The starting design is a 65-residue minibinder that lays two helices against a mostly helical face of its target, a [2Fe-2S]-binding domain-containing protein from Spirochaetota.

Starting design: NSPLEVILNITKDVMIALREGDDEEVEENLEDIKYIIKFAFPELSKKEIKKIVKKIKKISKKIVQ

Target: MNISFQLNGKQVQADIMPHLRCTEVLRETFHCFSLRCRCDNSDCGSCMILVDKNPVYACLMAAFELQNHEVWTIEGISEQDGFHDIVAGFHRANAQLCIHCAPARALATQALLEQSLNPTWKQLTDTAMSVNCGCTSLPCIIRAITCAARERARRQNAK

The two are predicted to dock like this:
């Protein structure tokens, strides 16, 4: 079946076998090699993507569900000028992230910052809890997201 | 996951920076606290938040002595 969607800011098409998972198509057809399915179902963050600005685990999603959606992977987000705001914020907070959760934390944070640079407490805590990892305390992650918002606000005010 | 828990963790870093004499790090940590308060308590004015942050700095200095 043929699907068409926006991937990392570019319109793309693929002819896919029915029922392929998003990770398989994004890795094999579109070379998004950061996407891995290493955990059995939930915790590692290695397969997180943004679909219409929402964090989603690509290993739990069928590839045909990408049709007509806007999709961002860490490969695309990491090339945005604003990505440095997130890196700087997590560095400022001294947030210790493993290779499995770091892409997910970055993607979830980017999704939040595109909604607001003045998030509510609920938006902050929901974002921090959207990635289930044991590498770093939740208070540290909340601080890191806050620092990223500060960095983004500084960049936008500097024109 | 209370705002107080996050503020207390940052306040520990304020006290470390005070002991080291790192004035820039003190102000950066206090700015982090300001933003946590702003996001957690949106009903507070900028002036009220500034007063709270000044009190945190003053108390932290007394503890570090």
């Amino acid at each position: 079946m043929n699907i068409s969607f926006q991937l990392n800011g570019k319109q793309v098409q693929a002819d896919i076998m029915p029922h392929l998972r998003c990770t398989e198509v994004l890795r094999e057809t579109f070379h998004c090699f950061s996407l891995r399915c290493r955990c059995d179902n939930s915790d590692c963050g290695s397969c997180m993507i943004l679909v219409d600005k929402n964090p989603v685990y690509a290993c739990l999603m069928a590839a045909f569900e990408l049709q007509n959606h806007e999709v961002w992977t860490i490969e695309g987000i990491s090339e945005q000028d604003g990505f440095h705001d997130i890196v700087a914020g997590f560095h400022r907070a001294n947030a210790q992230l493993c290779i499995h959760c770091a892409p997910a934390r970055a993607l979830a944070t980017q999704a939040l910052l595109e909604q607001s640079l003045n998030p509510t407490w609920k938006q902050l805590t929901d974002t921090a809890m959207s990635v289930n990892c044991g590498c770093t305390s939740l208070p540290c992650i909340i601080r890191a997201i806050t620092c990223a918002a500060r960095e983004r606000a500084r960049r936008q005010n500097a024109k | 996951n209370s705002p107080l828990e996050v503020i207390l963790n940052i306040t520990k870093d304020v006290m470390i920076a005070l002991r080291e004499g790192d004035d820039e790090e003190v102000e950066e940590n206090l700015e982090d606290i300001k933003y946590i308060i702003k996001f957690a308590f949106p009903e507070l004015s900028k002036k009220e938040i500034k007063k709270i942050v000044k009190k945190i700095k003053k108390i932290s200095k007394k503890i570090v002595q």

The binder's P3, V6, I36, F39 and A40 gather around target W121, while its acidic D13, E25, E28 and D32 form salt bridges among the target's R92, R143, R150 and R154. All structures and outcomes here are computed predictions, plausible but untested by experiment.

Q: Is D13I with E31D a predicted upgrade on the starting design?

A: No, a steep downgrade. Isoleucine cannot keep D13's salt bridge to target R143, and aspartate shortens the side chain resting on target R150. This candidate has no reliable placement, and either mutation could be responsible.

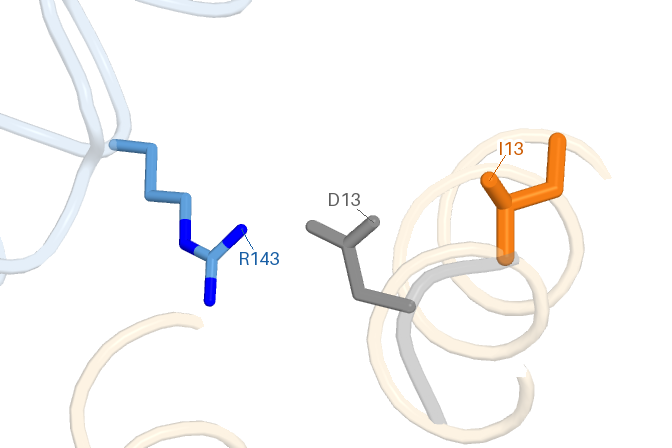
D13I near target R143, overlaid on the earlier pose, with the old side chain gray, the new one orange and the target blue. Only one of the repeated predictions is pictured each time, with dashes for its possible hydrogen bonds; only those that persist from model to model count as bonds in the text.

Q: If P3I with Y35D were built, would it outbind the current lead?

A: Probably not; it is predicted to fall far short. I3 still touches target W121, and D35 trades tyrosine's packing against target R150 for a salt bridge. But binder E28 loses its own bridge to that arginine, and F39 its backbone hydrogen bond with target W121. The new acid may merely displace an existing partner.

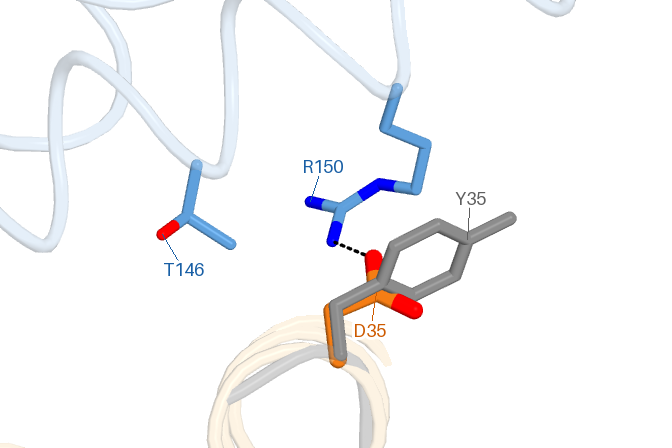
Y35D beside target T146 and R150.

Q: Which label fits N1Q with I10L: beneficial, detrimental or neutral?

A: Detrimental, by prediction. Q1 leaves target L138 for P139 and I142 and gains a backbone hydrogen bond to target W121. L10 still leans on target R143, but binder V6 loses touch with W121, perhaps because leucine's different branching disturbs the fit of the first helix.

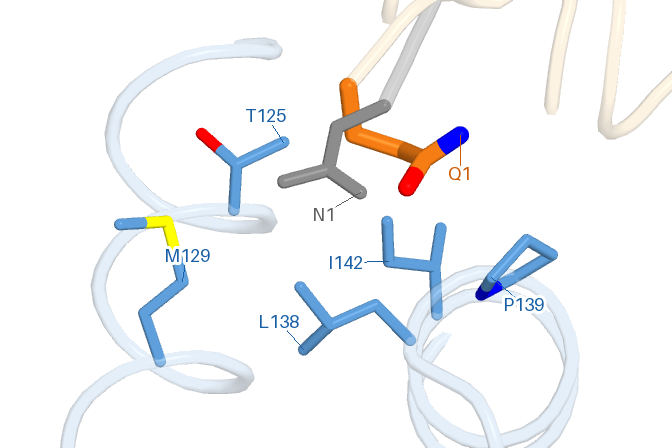
N1Q among target L138, P139 and I142.

Q: Is N1Q with N29D an upgrade?

A: Yes, a predicted upgrade, and it becomes the current lead. Q1 makes the same new contacts while keeping target L138. In the second helix, D29 turns hydrogen bonds with target R92 and R143 into salt bridges, adding complementary charge with almost no change in shape. Neither mutation is tested alone, so the credit cannot be divided.

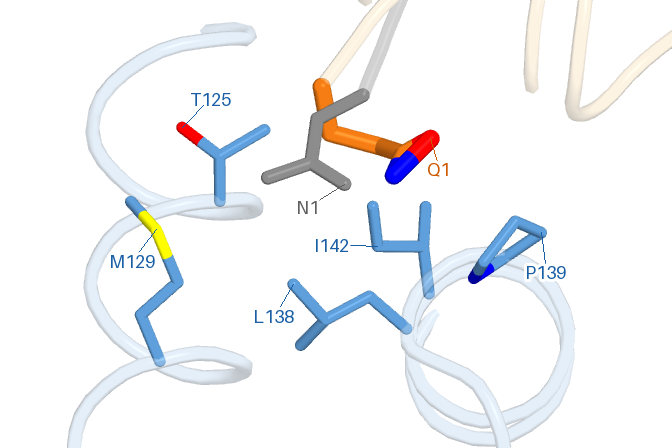
N1Q with target T125, M129, L138, P139 and I142.

Q: Would E25Y, once made, beat the current lead at binding?

A: Probably not; it is expected to trail badly. The model cannot settle on a binding position. E25 pairs with target R92, and a bulky, neutral ring is presumably a poor substitute for that charge.

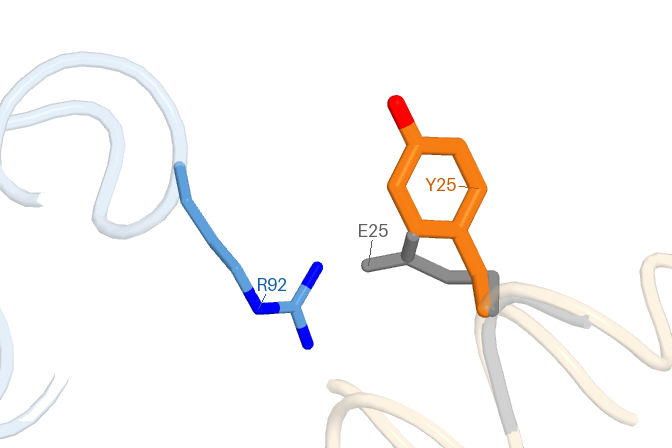
E25Y near target R92, overlaid on the earlier pose.

Q: Is E25G with I36T beneficial, detrimental or neutral?

A: Strongly detrimental in the model, which finds no convincing complex. Glycine removes the acid facing target R92 and tends to loosen helices. Threonine puts a hydroxyl where isoleucine offers a hydrophobic surface to target W121 and T146. Both could hurt.

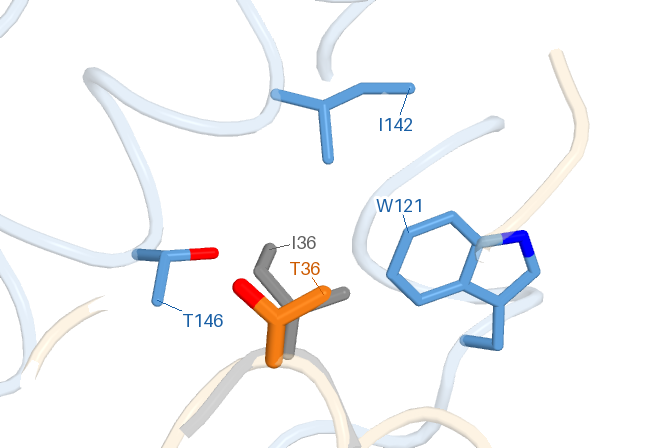
I36T beside target W121, I142 and T146.

Q: Does D13E with A40L count as an upgrade?

A: No, a large predicted downgrade, with the binder's position uncertain. Glutamate keeps the charge facing target R143 but may overreach, while leucine may crowd the spot where little A40 meets target W121.

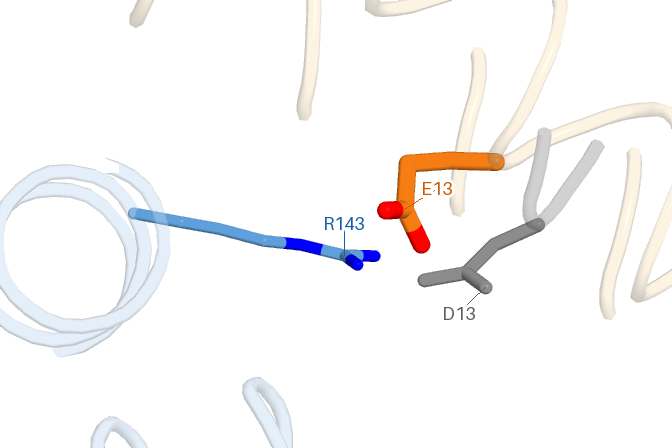
D13E near target R143, overlaid on the earlier pose.

Q: Suppose P3D were built. Would it bind better than the current lead?

A: Unlikely; the prediction is far poorer and offers no trustworthy pose. P3, early in the first helix, lies against target W121. That aromatic surface probably suits proline's compact ring better than a charge that prefers water.

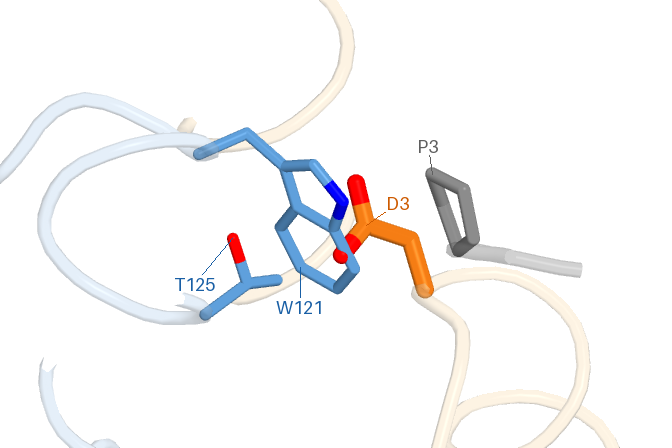
P3D near target W121 and T125, overlaid on the earlier pose.

Q: Choose one label for Y35W: beneficial, detrimental or neutral?

A: Beneficial, as computed, and it joins the current lead. Tyrosine touches only target R150, whereas tryptophan spreads across A149, R150 and A153. Binder F39 also reaches target A149, though it loses its backbone hydrogen bond with W121. The broader packing apparently outweighs that loss.

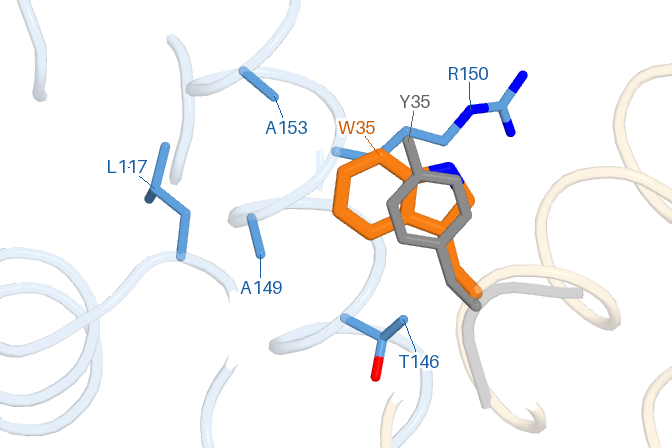
Y35W with target A149, R150 and A153.

Q: Is D13S with E25D an upgrade?

A: No, a severe downgrade in the model, with no dependable placement. Serine cannot form a salt bridge with target R143, and aspartate, though still acidic, may be too short to hold target R92.

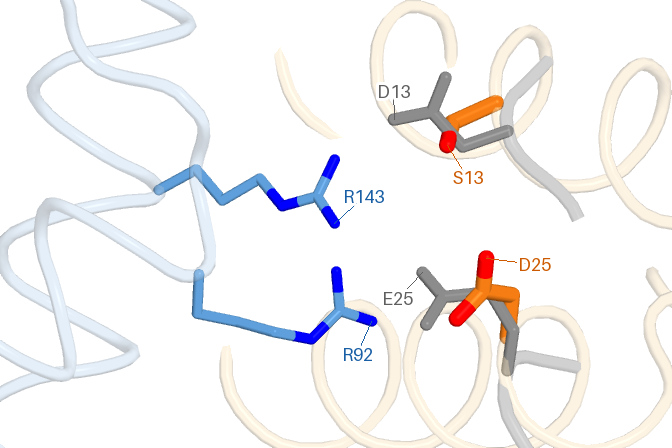
E25D and D13S with target R92 and R143.

Q: If E31A were made, would it outbind the current lead?

A: Probably not; it is predicted to lag far behind. Alanine only grazes target R150, against which glutamate rests, and binder E28 loses a backbone hydrogen bond to the same arginine. E31's length and charge may help hold that target side chain in place.

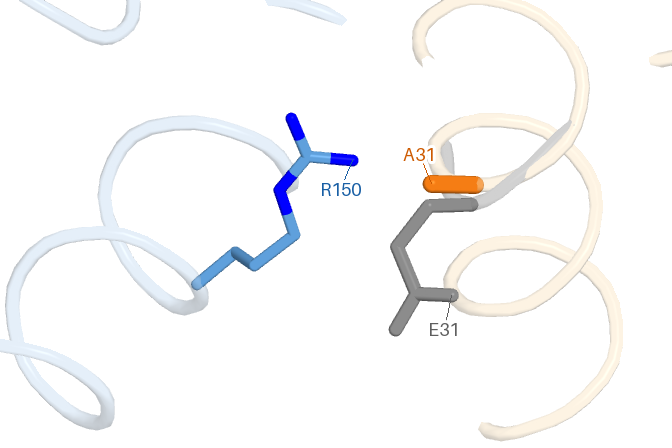
E31A beside target R150.

Q: Should we call S2N with F39L beneficial, detrimental or neutral?

A: Detrimental, the model says. Binder position 2 hardly meets target W121 either way. F39, however, spans target L117, N118, P119, L124, T146 and A149, and leucine keeps only N118 and L124, suggesting that this patch needs the broad ring. Binder E31 gains a salt bridge to target R150, but E28 loses its bonds there, and W35 slips off target A149.

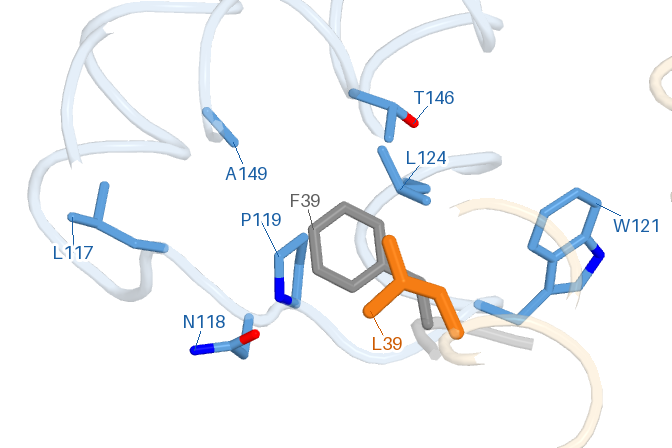
F39L among target L117, N118, P119, L124, T146 and A149.

Q: Would E31Y with D32N be an upgrade?

A: No, a predicted downgrade, and the binder sits differently. Y31 now meets target F33 and hydrogen-bonds to target E75, while N32 bonds to that phenylalanine's backbone and touches target I99. Removing both acids, including D32's bridges to target R92, R143 and R150, plausibly releases the helix from the arginines.

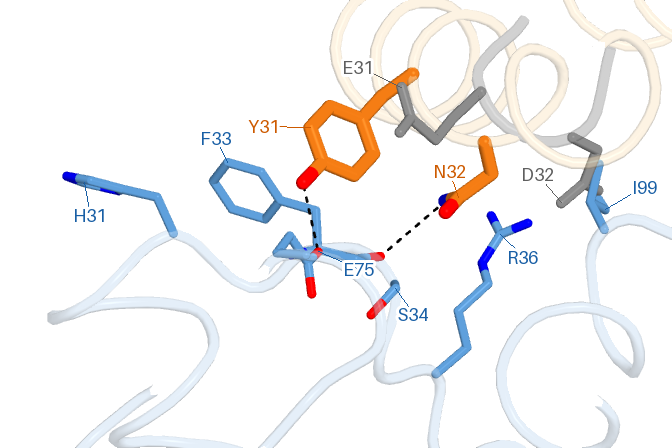
D32N and E31Y near target F33, E75 and I99, with the old binder overlaid on the new pose.

Q: Assuming Q1N with S2V were built, would it bind more tightly than the current lead?

A: Probably not; it is computed to do much worse. V2 gains contact with target W121, but the shorter N1 finds no lasting partner, giving up Q1's hold on target W121, P139 and I142. Binder V6 also leaves W121, and E28 loses its bonds to target R150. Valine's contact seems too little compensation.

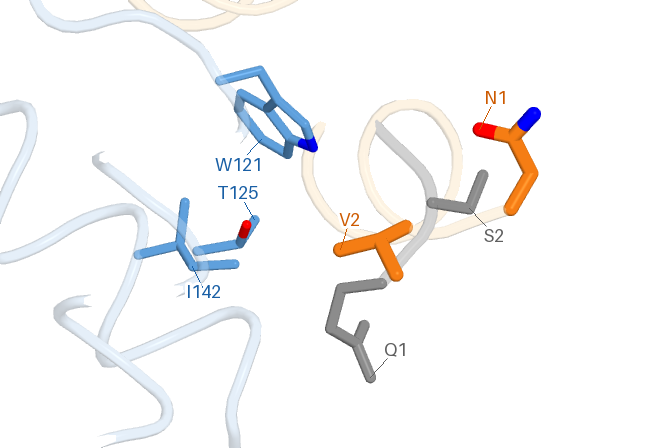
Q1N and S2V near target W121, T125 and I142, with the old binder overlaid on the new pose.

Q: Beneficial, detrimental or neutral: which describes N9M with E28A?

A: Beneficial, by prediction, and both mutations enter the current lead. N9 only brushes target P139, whereas flexible, hydrophobic methionine lies along P139, C140 and R143. A28 gives up E28's bonds to target R92 and R150, and binder W35 loses target A149 and A153. Methionine's packing may repay those losses, though its effect is not isolated.

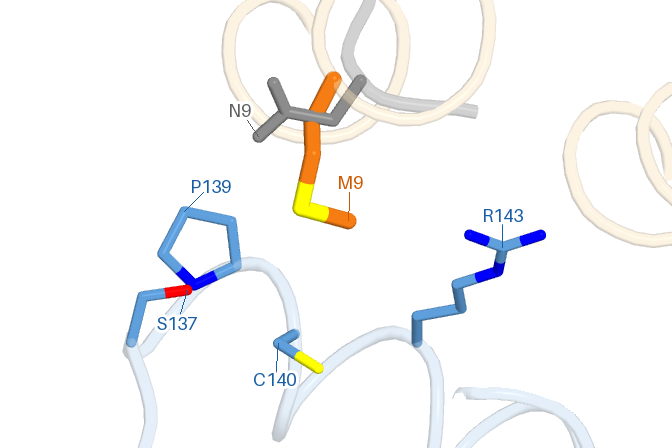
N9M beside target P139, C140 and R143.

Q: Is E31W an upgrade?

A: No, a major predicted downgrade, without a credible binding pose. In the current lead, E31 rests on target R150 and bridges to R154. Tryptophan removes the charge and may be too bulky there.

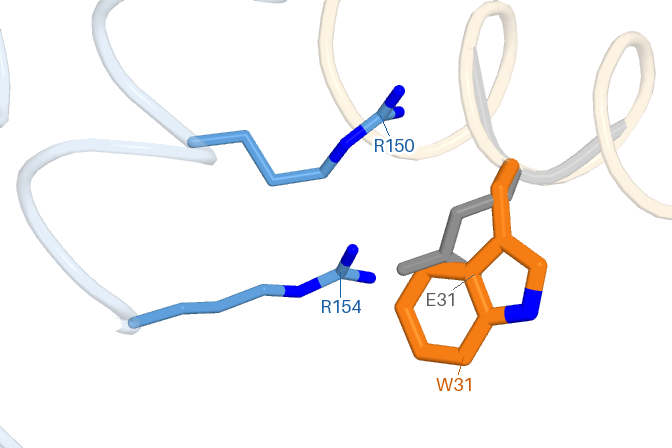
E31W near target R150 and R154, overlaid on the earlier pose.

The best design overall carries N1Q, N9M, E28A, N29D and Y35W. It is predicted to be far better than the start, with a confidently modelled interface.

Final design: QSPLEVILMITKDVMIALREGDDEEVEADLEDIKWIIKFAFPELSKKEIKKIVKKIKKISKKIVQ

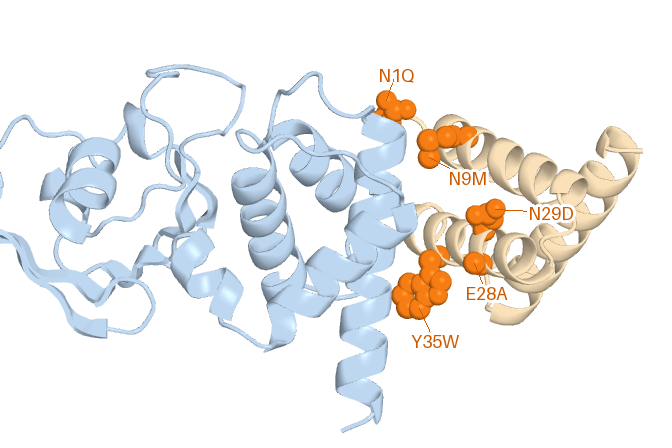
The final complex, with the target pale blue, the binder pale orange and the side chains that differ from the start as orange spheres.

The predictions favor a binder that meets the target's R92, R143, R150 and R154 with acids: aspartate at binder positions 13, 29 and 32, and glutamate at 25 and 31. Single mutations support the glutamates, while evidence for the aspartates comes from pairs. Placement seems to matter more than total charge, since E28 can go when M9 arrives.

They also favor hydrophobic packing beside those charges: binder P3, V6, I36 and a small A40 around target W121, M9 along target P139 and C140, and I10 against target R143. Broad rings suit binder position 35, over target R150, and position 39, between target P119 and T146. Glutamine at position 1 appears to secure the binder's tip.

They discourage charge at position 3, tyrosine at 25, and either alanine or tryptophan at 31. The paired mutations add a more tentative warning against shrinking the aromatics or swapping aspartate and glutamate, whose reach may matter as much as their charge.